# Fitting a minibinder to Mini-ribonuclease 3

A tyrosine juts from a helix near the start of Mini-ribonuclease 3, an RNA-cutting enzyme from Eubacteriales. Small and hydrophobic residues surround it, and a lysine-rich loop lies nearby. This was the site addressed by a 73-residue minibinder.

Target sequence: MEANKINTTALAYIGDAVYEVYVRRYVLEKDSVNVNKQNKLAVKFVRAEGQALAIKKMMESLDVNEQLLVKRARNKKITSKPQNADPVTYKLATAFEALVGYLYLDGNVQRLEEVINQAIASLTRRNLMMSEKKTRNRNSVGKENFYI

Starting binder: NLFSEEEEALHREAFKKAKKKAEEMKKQGKLKDEDDLADAIEIRMFKFFKSKGKEPDIKMIRYMFFLDYLANQ

Modelled complex:
Amino acid sequence: MEANKINTTALAYIGDAVYEVYVRRYVLEKDSVNVNKQNKLAVKFVRAEGQALAIKKMMESLDVNEQLLVKRARNKKITSKPQNADPVTYKLATAFEALVGYLYLDGNVQRLEEVINQAIASLTRRNLMMSEKKTRNRNSVGKENFYI
Amino acid sequence: NLFSEEEEALHREAFKKAKKKAEEMKKQGKLKDEDDLADAIEIRMFKFFKSKGKEPDIKMIRYMFFLDYLANQ
Repeated sequence: MEANKINTTALAYIGDAVYEVYVRRYVLEKDSVNVNKQNKLAVKFVRAEGQALAIKKMMESLDVNEQLLVKRARNKKITSKPQNADPVTYKLATAFEALVGYLYLDGNVQRLEEVINQAIASLTRRNLMMSEKKTRNRNSVGKENFYI
Repeated sequence: NLFSEEEEALHREAFKKAKKKAEEMKKQGKLKDEDDLADAIEIRMFKFFKSKGKEPDIKMIRYMFFLDYLANQ
């Protein structure tokens, strides 16, 4: 499957769902008893800021085809975004989702899990720091029903 | 789950019309590659919704592109 010929918006659609499955599994393994804590932690992993951080940190470790895909997705001229979202953050998050979607559709399960585990590892440390800040600044997201 | 039948139908109409026009533009040499084509489709979807006093749903836009990808496999 040639990464440079696939529509990155299409890849982001499925990549969003795939990443959430892996995040939900990870969160369940960390706290199998408290549904509210599980949901709050999952939100921190799947939100655009976490995905953008993850892709920024792993960019240098991606192979050439993966880097080209991420750059295509990031450099899209038109990207629909939520009204309050930072454009750069949202483009990077969409690029991360496109990478996940590509690896899933390509059937490269081993590489998919490597990339997702790298994202979770980097987001675990960041989520601790951002969780403390976001507790003070609860109104920043505007998608309350989804997160809760 | 998140979309009414009416919203989905409107996005399908917008995407179909946008794709037809963008492909005509590509045949005329106005678009260089598939990325320009995809951008043209999205721009035209926004114009379609704006003409109706509405905005497209971002997840529905992604879904339309995903359906198009599946159709071309």

All structures and binding changes here came from a computational model, not from measurements.

The binder's second helix faced the target's R72 and the loop beginning at K76, while its third lay across Y13 and its neighbours. Each design made one or two swaps in the parent, meaning the best binder so far.

## Design 1: D35Q

When D35Q was modeled, the complex was destabilized. The binder's D35 had formed a salt bridge with the target's R72. Glutamine hydrogen-bonded to R72 and T8 instead, but the binder's D39 also lost its bridge to K76. Neutral bonds may have been poor compensation on this positive patch.

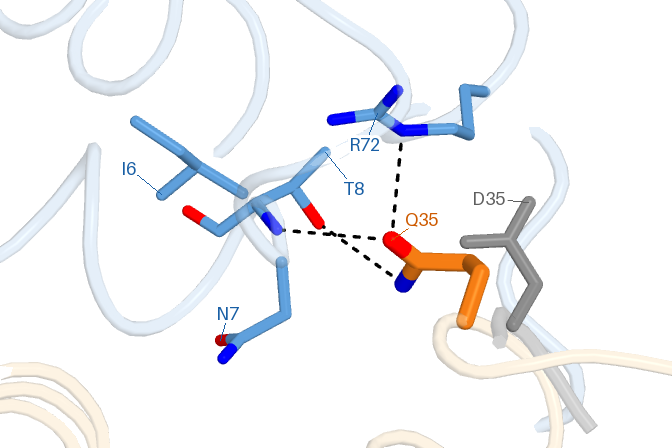
D35Q near the target's T8 and R72, with the old side chain gray, the new one orange and target residues blue. The close-ups each come from a single predicted structure, whose polar contacts are dashed; some don't hold up in repeat predictions, and the text doesn't count them.

## Design 2: F65I and F66V

With F65I and F66V, predicted binding was strongly disfavoured. The binder's F65 had covered the target's N7, T9 and A10, and F66 had rested against A10, Y13 and I14. With both rings replaced by smaller, branched side chains, the model could not place the binder reliably.

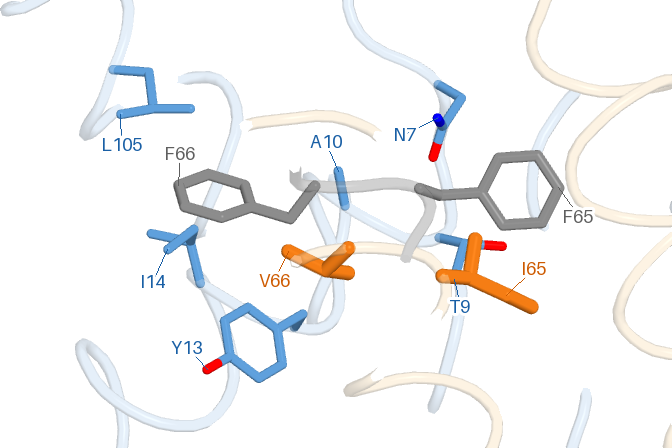
F65I and F66V beside the target's T9, A10, Y13 and I14.

## Design 3: D39E and F65W

Engineered into the parent, D39E and F65W left predicted binding about the same. Tryptophan touched the same target residues as phenylalanine. The longer acid at 39 still reached the target's K77 but lost the K76 salt bridge, and the binder's D35 and E42 lost their bridges too. The contacts did not explain the even result, and the parent stayed.

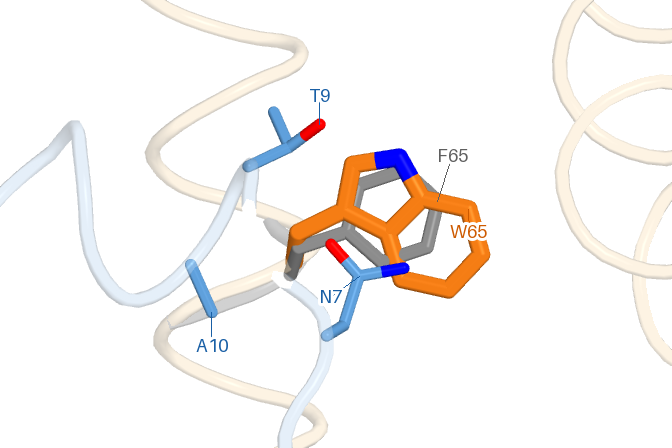
F65W over the target's N7, T9 and A10.

## Design 4: I58D and F65Y

Modeling I58D with F65Y gave a less stable complex. Aspartate kept isoleucine's contacts with the target's S80, K81 and P82 and added a hydrogen bond to Y90, while tyrosine kept phenylalanine's partners. Partly burying a charge or a hydroxyl may have been costly.

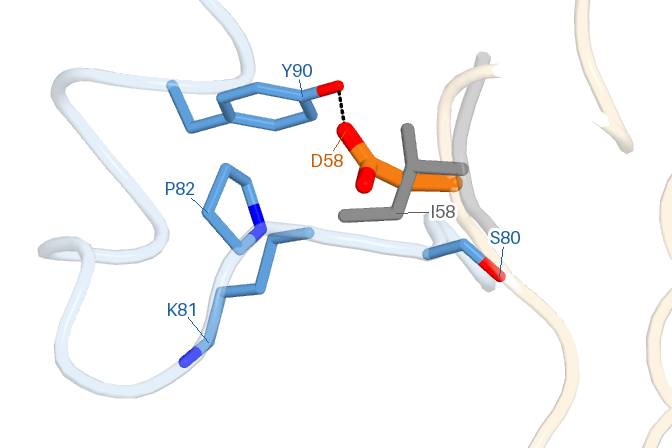
I58D beside the target's S80, K81, P82 and Y90.

## Design 5: D35Q and I43V

Under D35Q and I43V, the predicted interaction was disfavoured. Glutamine again traded the salt bridge with the target's R72 for hydrogen bonds, and valine still touched I78, as isoleucine had. The shorter side chain did not rescue D35Q.

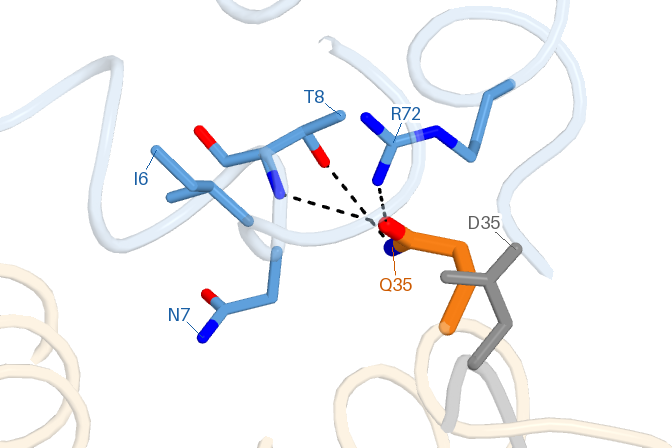
D35Q with the target's I6, N7, T8 and R72.

## Design 6: F66K

Introducing F66K greatly loosened predicted binding, leaving no dependable placement for the binder. The swap replaced the ring lying against the target's A10, Y13 and I14 with a flexible, charged chain, probably a poor match for that greasy surface.

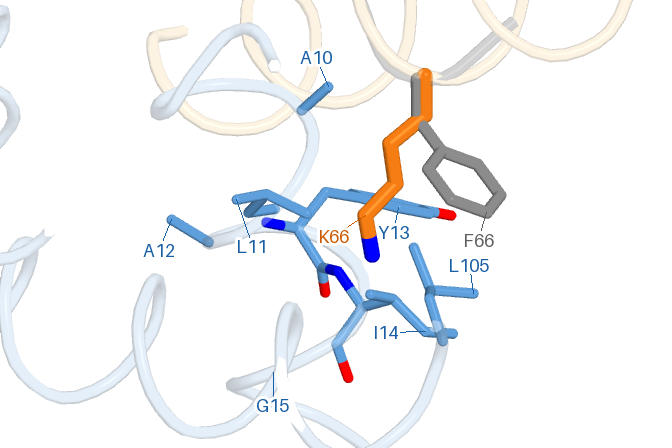
F66K laid onto the parent's pose, near the target's A10, Y13 and I14.

## Design 7: F66P

When F66P was modeled, the complex was severely destabilized, and its arrangement became uncertain. Proline offered little to cover the target's Y13 and I14. Lacking a backbone NH, it may also have disrupted the binder's third helix.

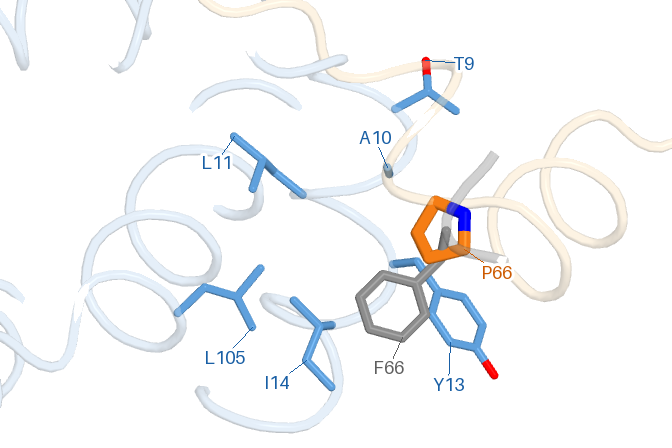
F66P superimposed on the parent's pose, by the target's A10, Y13 and I14.

## Design 8: E42W and F65Y

The E42W and F65Y pair disfavoured the modeled interaction. The binder's E42 had formed a salt bridge with the target's K76 and hydrogen bonds with S80. Tryptophan gave these up, resting against T9 and I78, while tyrosine at 65 kept the old contacts. The lost polar bonds were a plausible cause, though neither swap was tested alone.

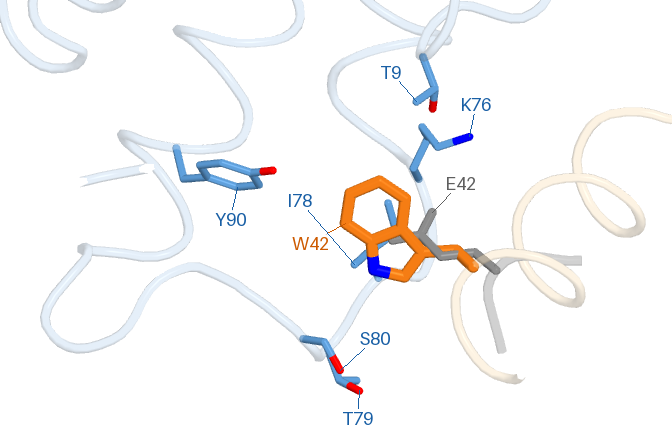
E42W among the target's T9, K76, I78 and S80.

## Design 9: F66L

Built into the parent, F66L sharply weakened predicted binding. Leucine still touched the target's A10, Y13 and I14, though the binder's Y69 shifted from L105 toward M1 and E2. Being hydrophobic was apparently not enough at 66, where the ring's size and flat face seemed to matter.

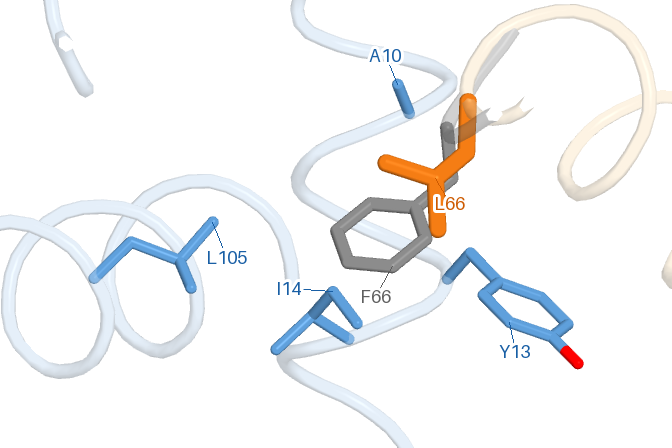
F66L against the target's A10, Y13, I14 and L105.

## Design 10: F65A

When F65A was modeled, the complex was stabilized. Alanine kept contact with the target's T9 and A10 but let go of N7. The binder's E34 now met K5, I6 and N7, although D36 lost its salt bridge to K77. Removing the ring may have let this end of the target settle closer. This design became the parent.

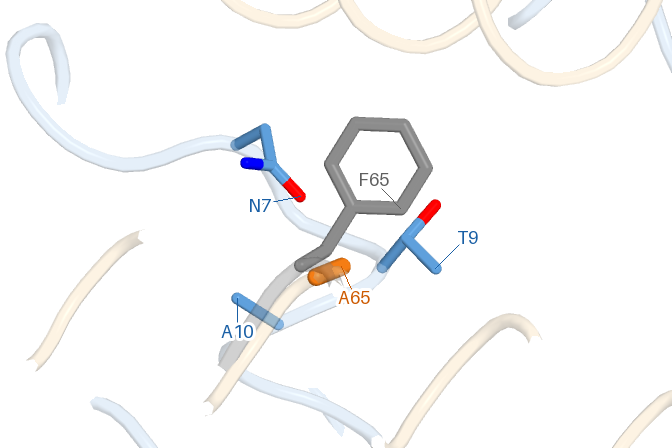
F65A facing the target's N7, T9 and A10.

## Design 11: E34L and F66A

With E34L and F66A, predicted binding was heavily disfavoured, and no trustworthy complex emerged. Leucine replaced the glutamate beside the target's K5, I6 and N7, while alanine removed the ring from Y13. Earlier results made F66A the likelier cause.

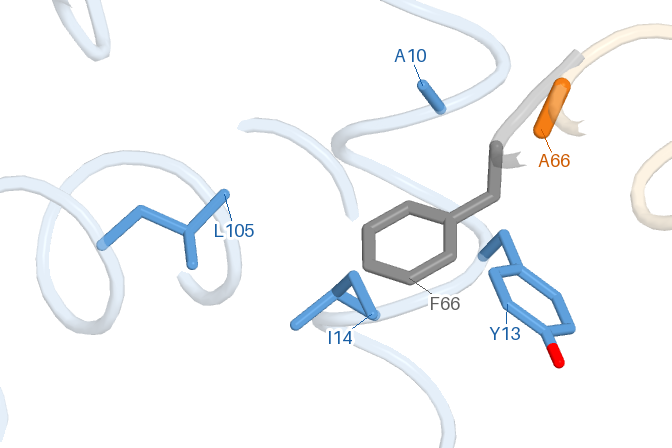
F66A near the target's A10, Y13, I14 and L105.

## Design 12: E34N and I58L

Added to the parent, E34N and I58L loosened predicted binding. Asparagine hydrogen-bonded to the target's backbone at N4 and K5 but lacked glutamate's broader contact with K5 and I6. Leucine kept isoleucine's partners. As in Design 1, new hydrogen bonds did not guarantee a gain.

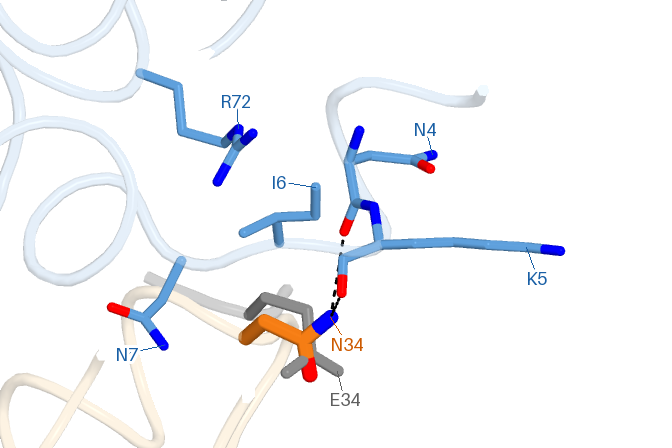
E34N alongside the target's N4, K5, I6 and N7.

## Design 13: I58P

Modeling I58P gave a more stable complex. Proline touched the target's S80, K81 and P82 just as isoleucine had, and the binder's E42 lost a hydrogen bond to S80, so contacts did not explain the gain. Proline often suits a helix's first turn and may have steadied the third helix here. The swap joined F65A in the parent.

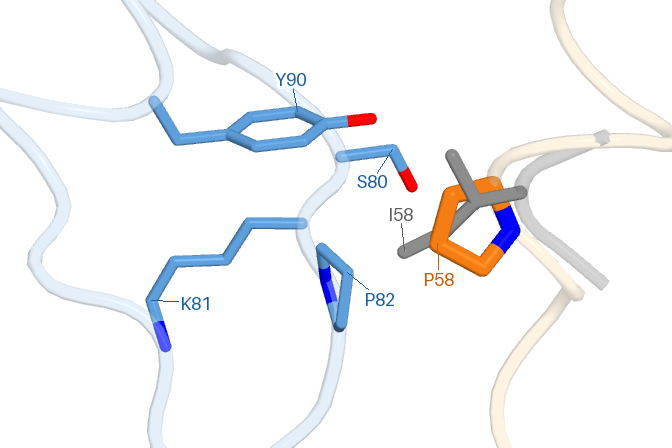
I58P next to the target's S80, K81 and P82.

## Design 14: I61V and Y63I

Under I61V and Y63I, the predicted interaction was strongly disfavoured. The binder's I61 had only grazed the target's T9 and S80, and valine sat against S80. Isoleucine at 63 still reached Y13, but E34 and D35 both lost touch with the target's N7. Losing an aromatic partner for Y13 may have hurt, though the swaps were not separated.

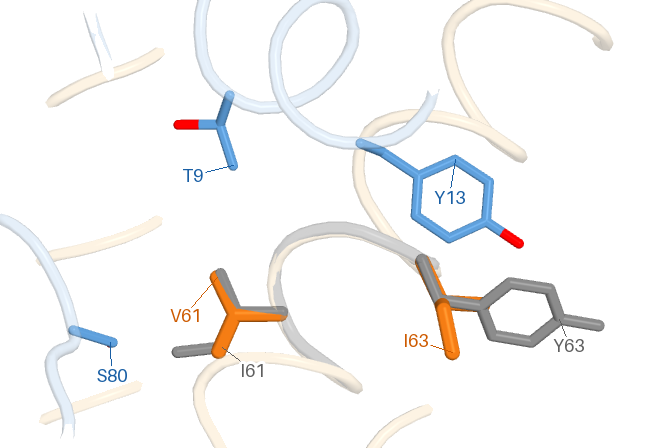
I61V and Y63I with the target's T9, Y13 and S80.

## Design 15: F46H and R62Q

Engineered into the parent, F46H and R62Q tightened predicted binding. Histidine kept phenylalanine's contact with the target's I78 and added a hydrogen bond to S80. The binder's E42 also bonded to S80, while losing its K76 bridge.

Glutamine at 62 stayed against the target's T9, A12 and Y13 but gave up arginine's bonds to Y90, T94 and E97. Those may not have repaid the cost of burying a charge. Neither swap could be credited alone, and both were carried forward.

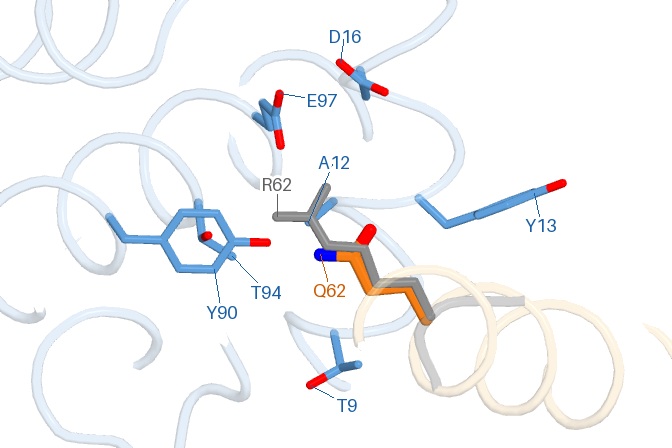
R62Q among the target's T9, A12, Y13, Y90, T94 and E97.

## Design 16: Q62L

When Q62L was modeled, the complex was destabilized. Leucine touched the same target residues, T9, A12 and Y13, but the binder's K59 lost contact with Y13. With polar groups nearby, this spot may have suited a slim amide better than a branched hydrocarbon.

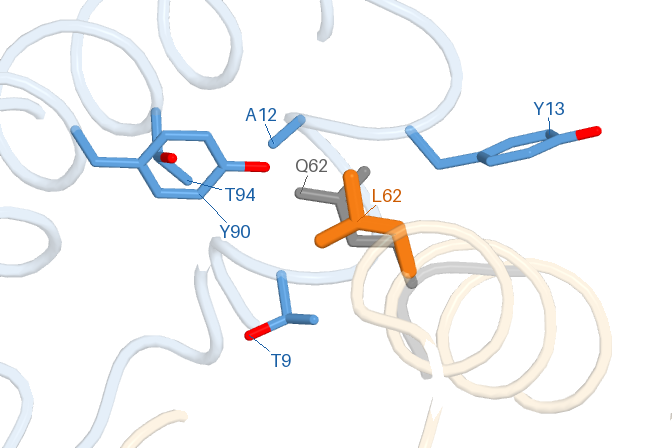
Q62L by the target's T9, A12, Y13, Y90 and T94.

## Design 17: D39V

With D39V, the predicted interaction was disfavoured. Aspartate had formed a salt bridge with the target's K76 and a hydrogen bond to the K77 backbone. Valine touched both lysines but could make neither bond, and the binder's E42 moved from S80 toward T9 and T79. The loop seemed to prefer an acid here.

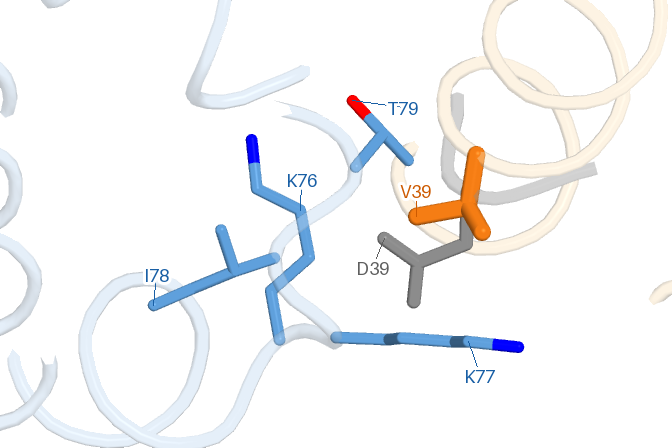
D39V against the target's K76, K77, I78 and T79.

## Design 18: E42T and I43G

Introducing E42T and I43G loosened predicted binding. Threonine still touched the target's I78 but lost glutamate's hydrogen bonds to S80. Glycine, which also tends to weaken helices, left I78 almost untouched where isoleucine had met it. Either loss could have contributed.

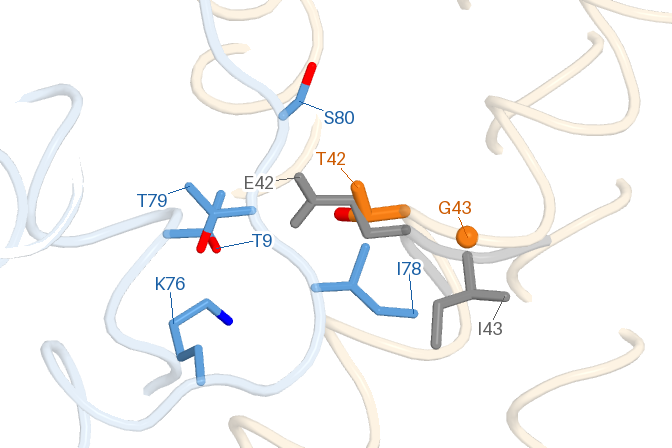
E42T and I43G near the target's I78, T79 and S80.

## What this target wants

Design 15 was the best overall, carrying F46H, I58P, R62Q and F65A. Its predicted binding was far better than the starting binder's, and its interface was modeled with confidence.

Final binder: NLFSEEEEALHREAFKKAKKKAEEMKKQGKLKDEDDLADAIEIRMHKFFKSKGKEPDPKMIQYMAFLDYLANQ

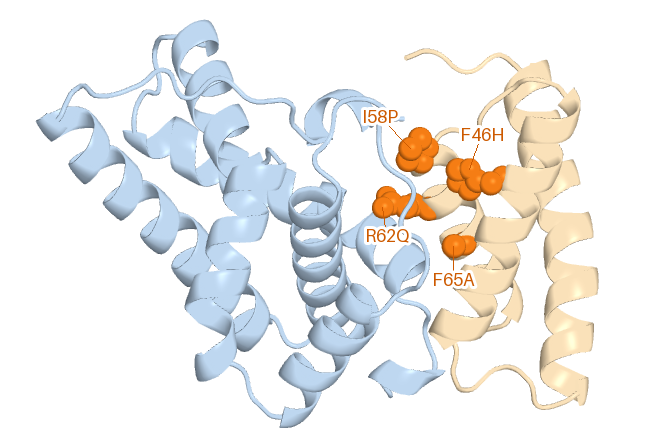
The final complex, with the target pale blue, the binder pale orange and the changed side chains as orange spheres.

Above all, the predictions favored phenylalanine at binder position 66, against the target's A10, Y13 and I14. Every design that replaced it fared far worse, even with leucine. Around it, they favored tiny alanine at 65, proline at 58 and, less certainly, tyrosine at 63. Neutral, polar glutamine at 62 did well alongside histidine at 46, which bonded to the target's S80.

On the second helix, the predictions favored acids at 35 and 39, facing the target's R72 and K76. Paired swaps also suggested keeping E34 by the target's N-terminus, E42 within reach of S80 and I43 against I78.

The moves to avoid, in these models, were removing the ring at 66, neutralizing those acids, putting leucine at 62 and assuming that an extra hydrogen bond meant a better binder.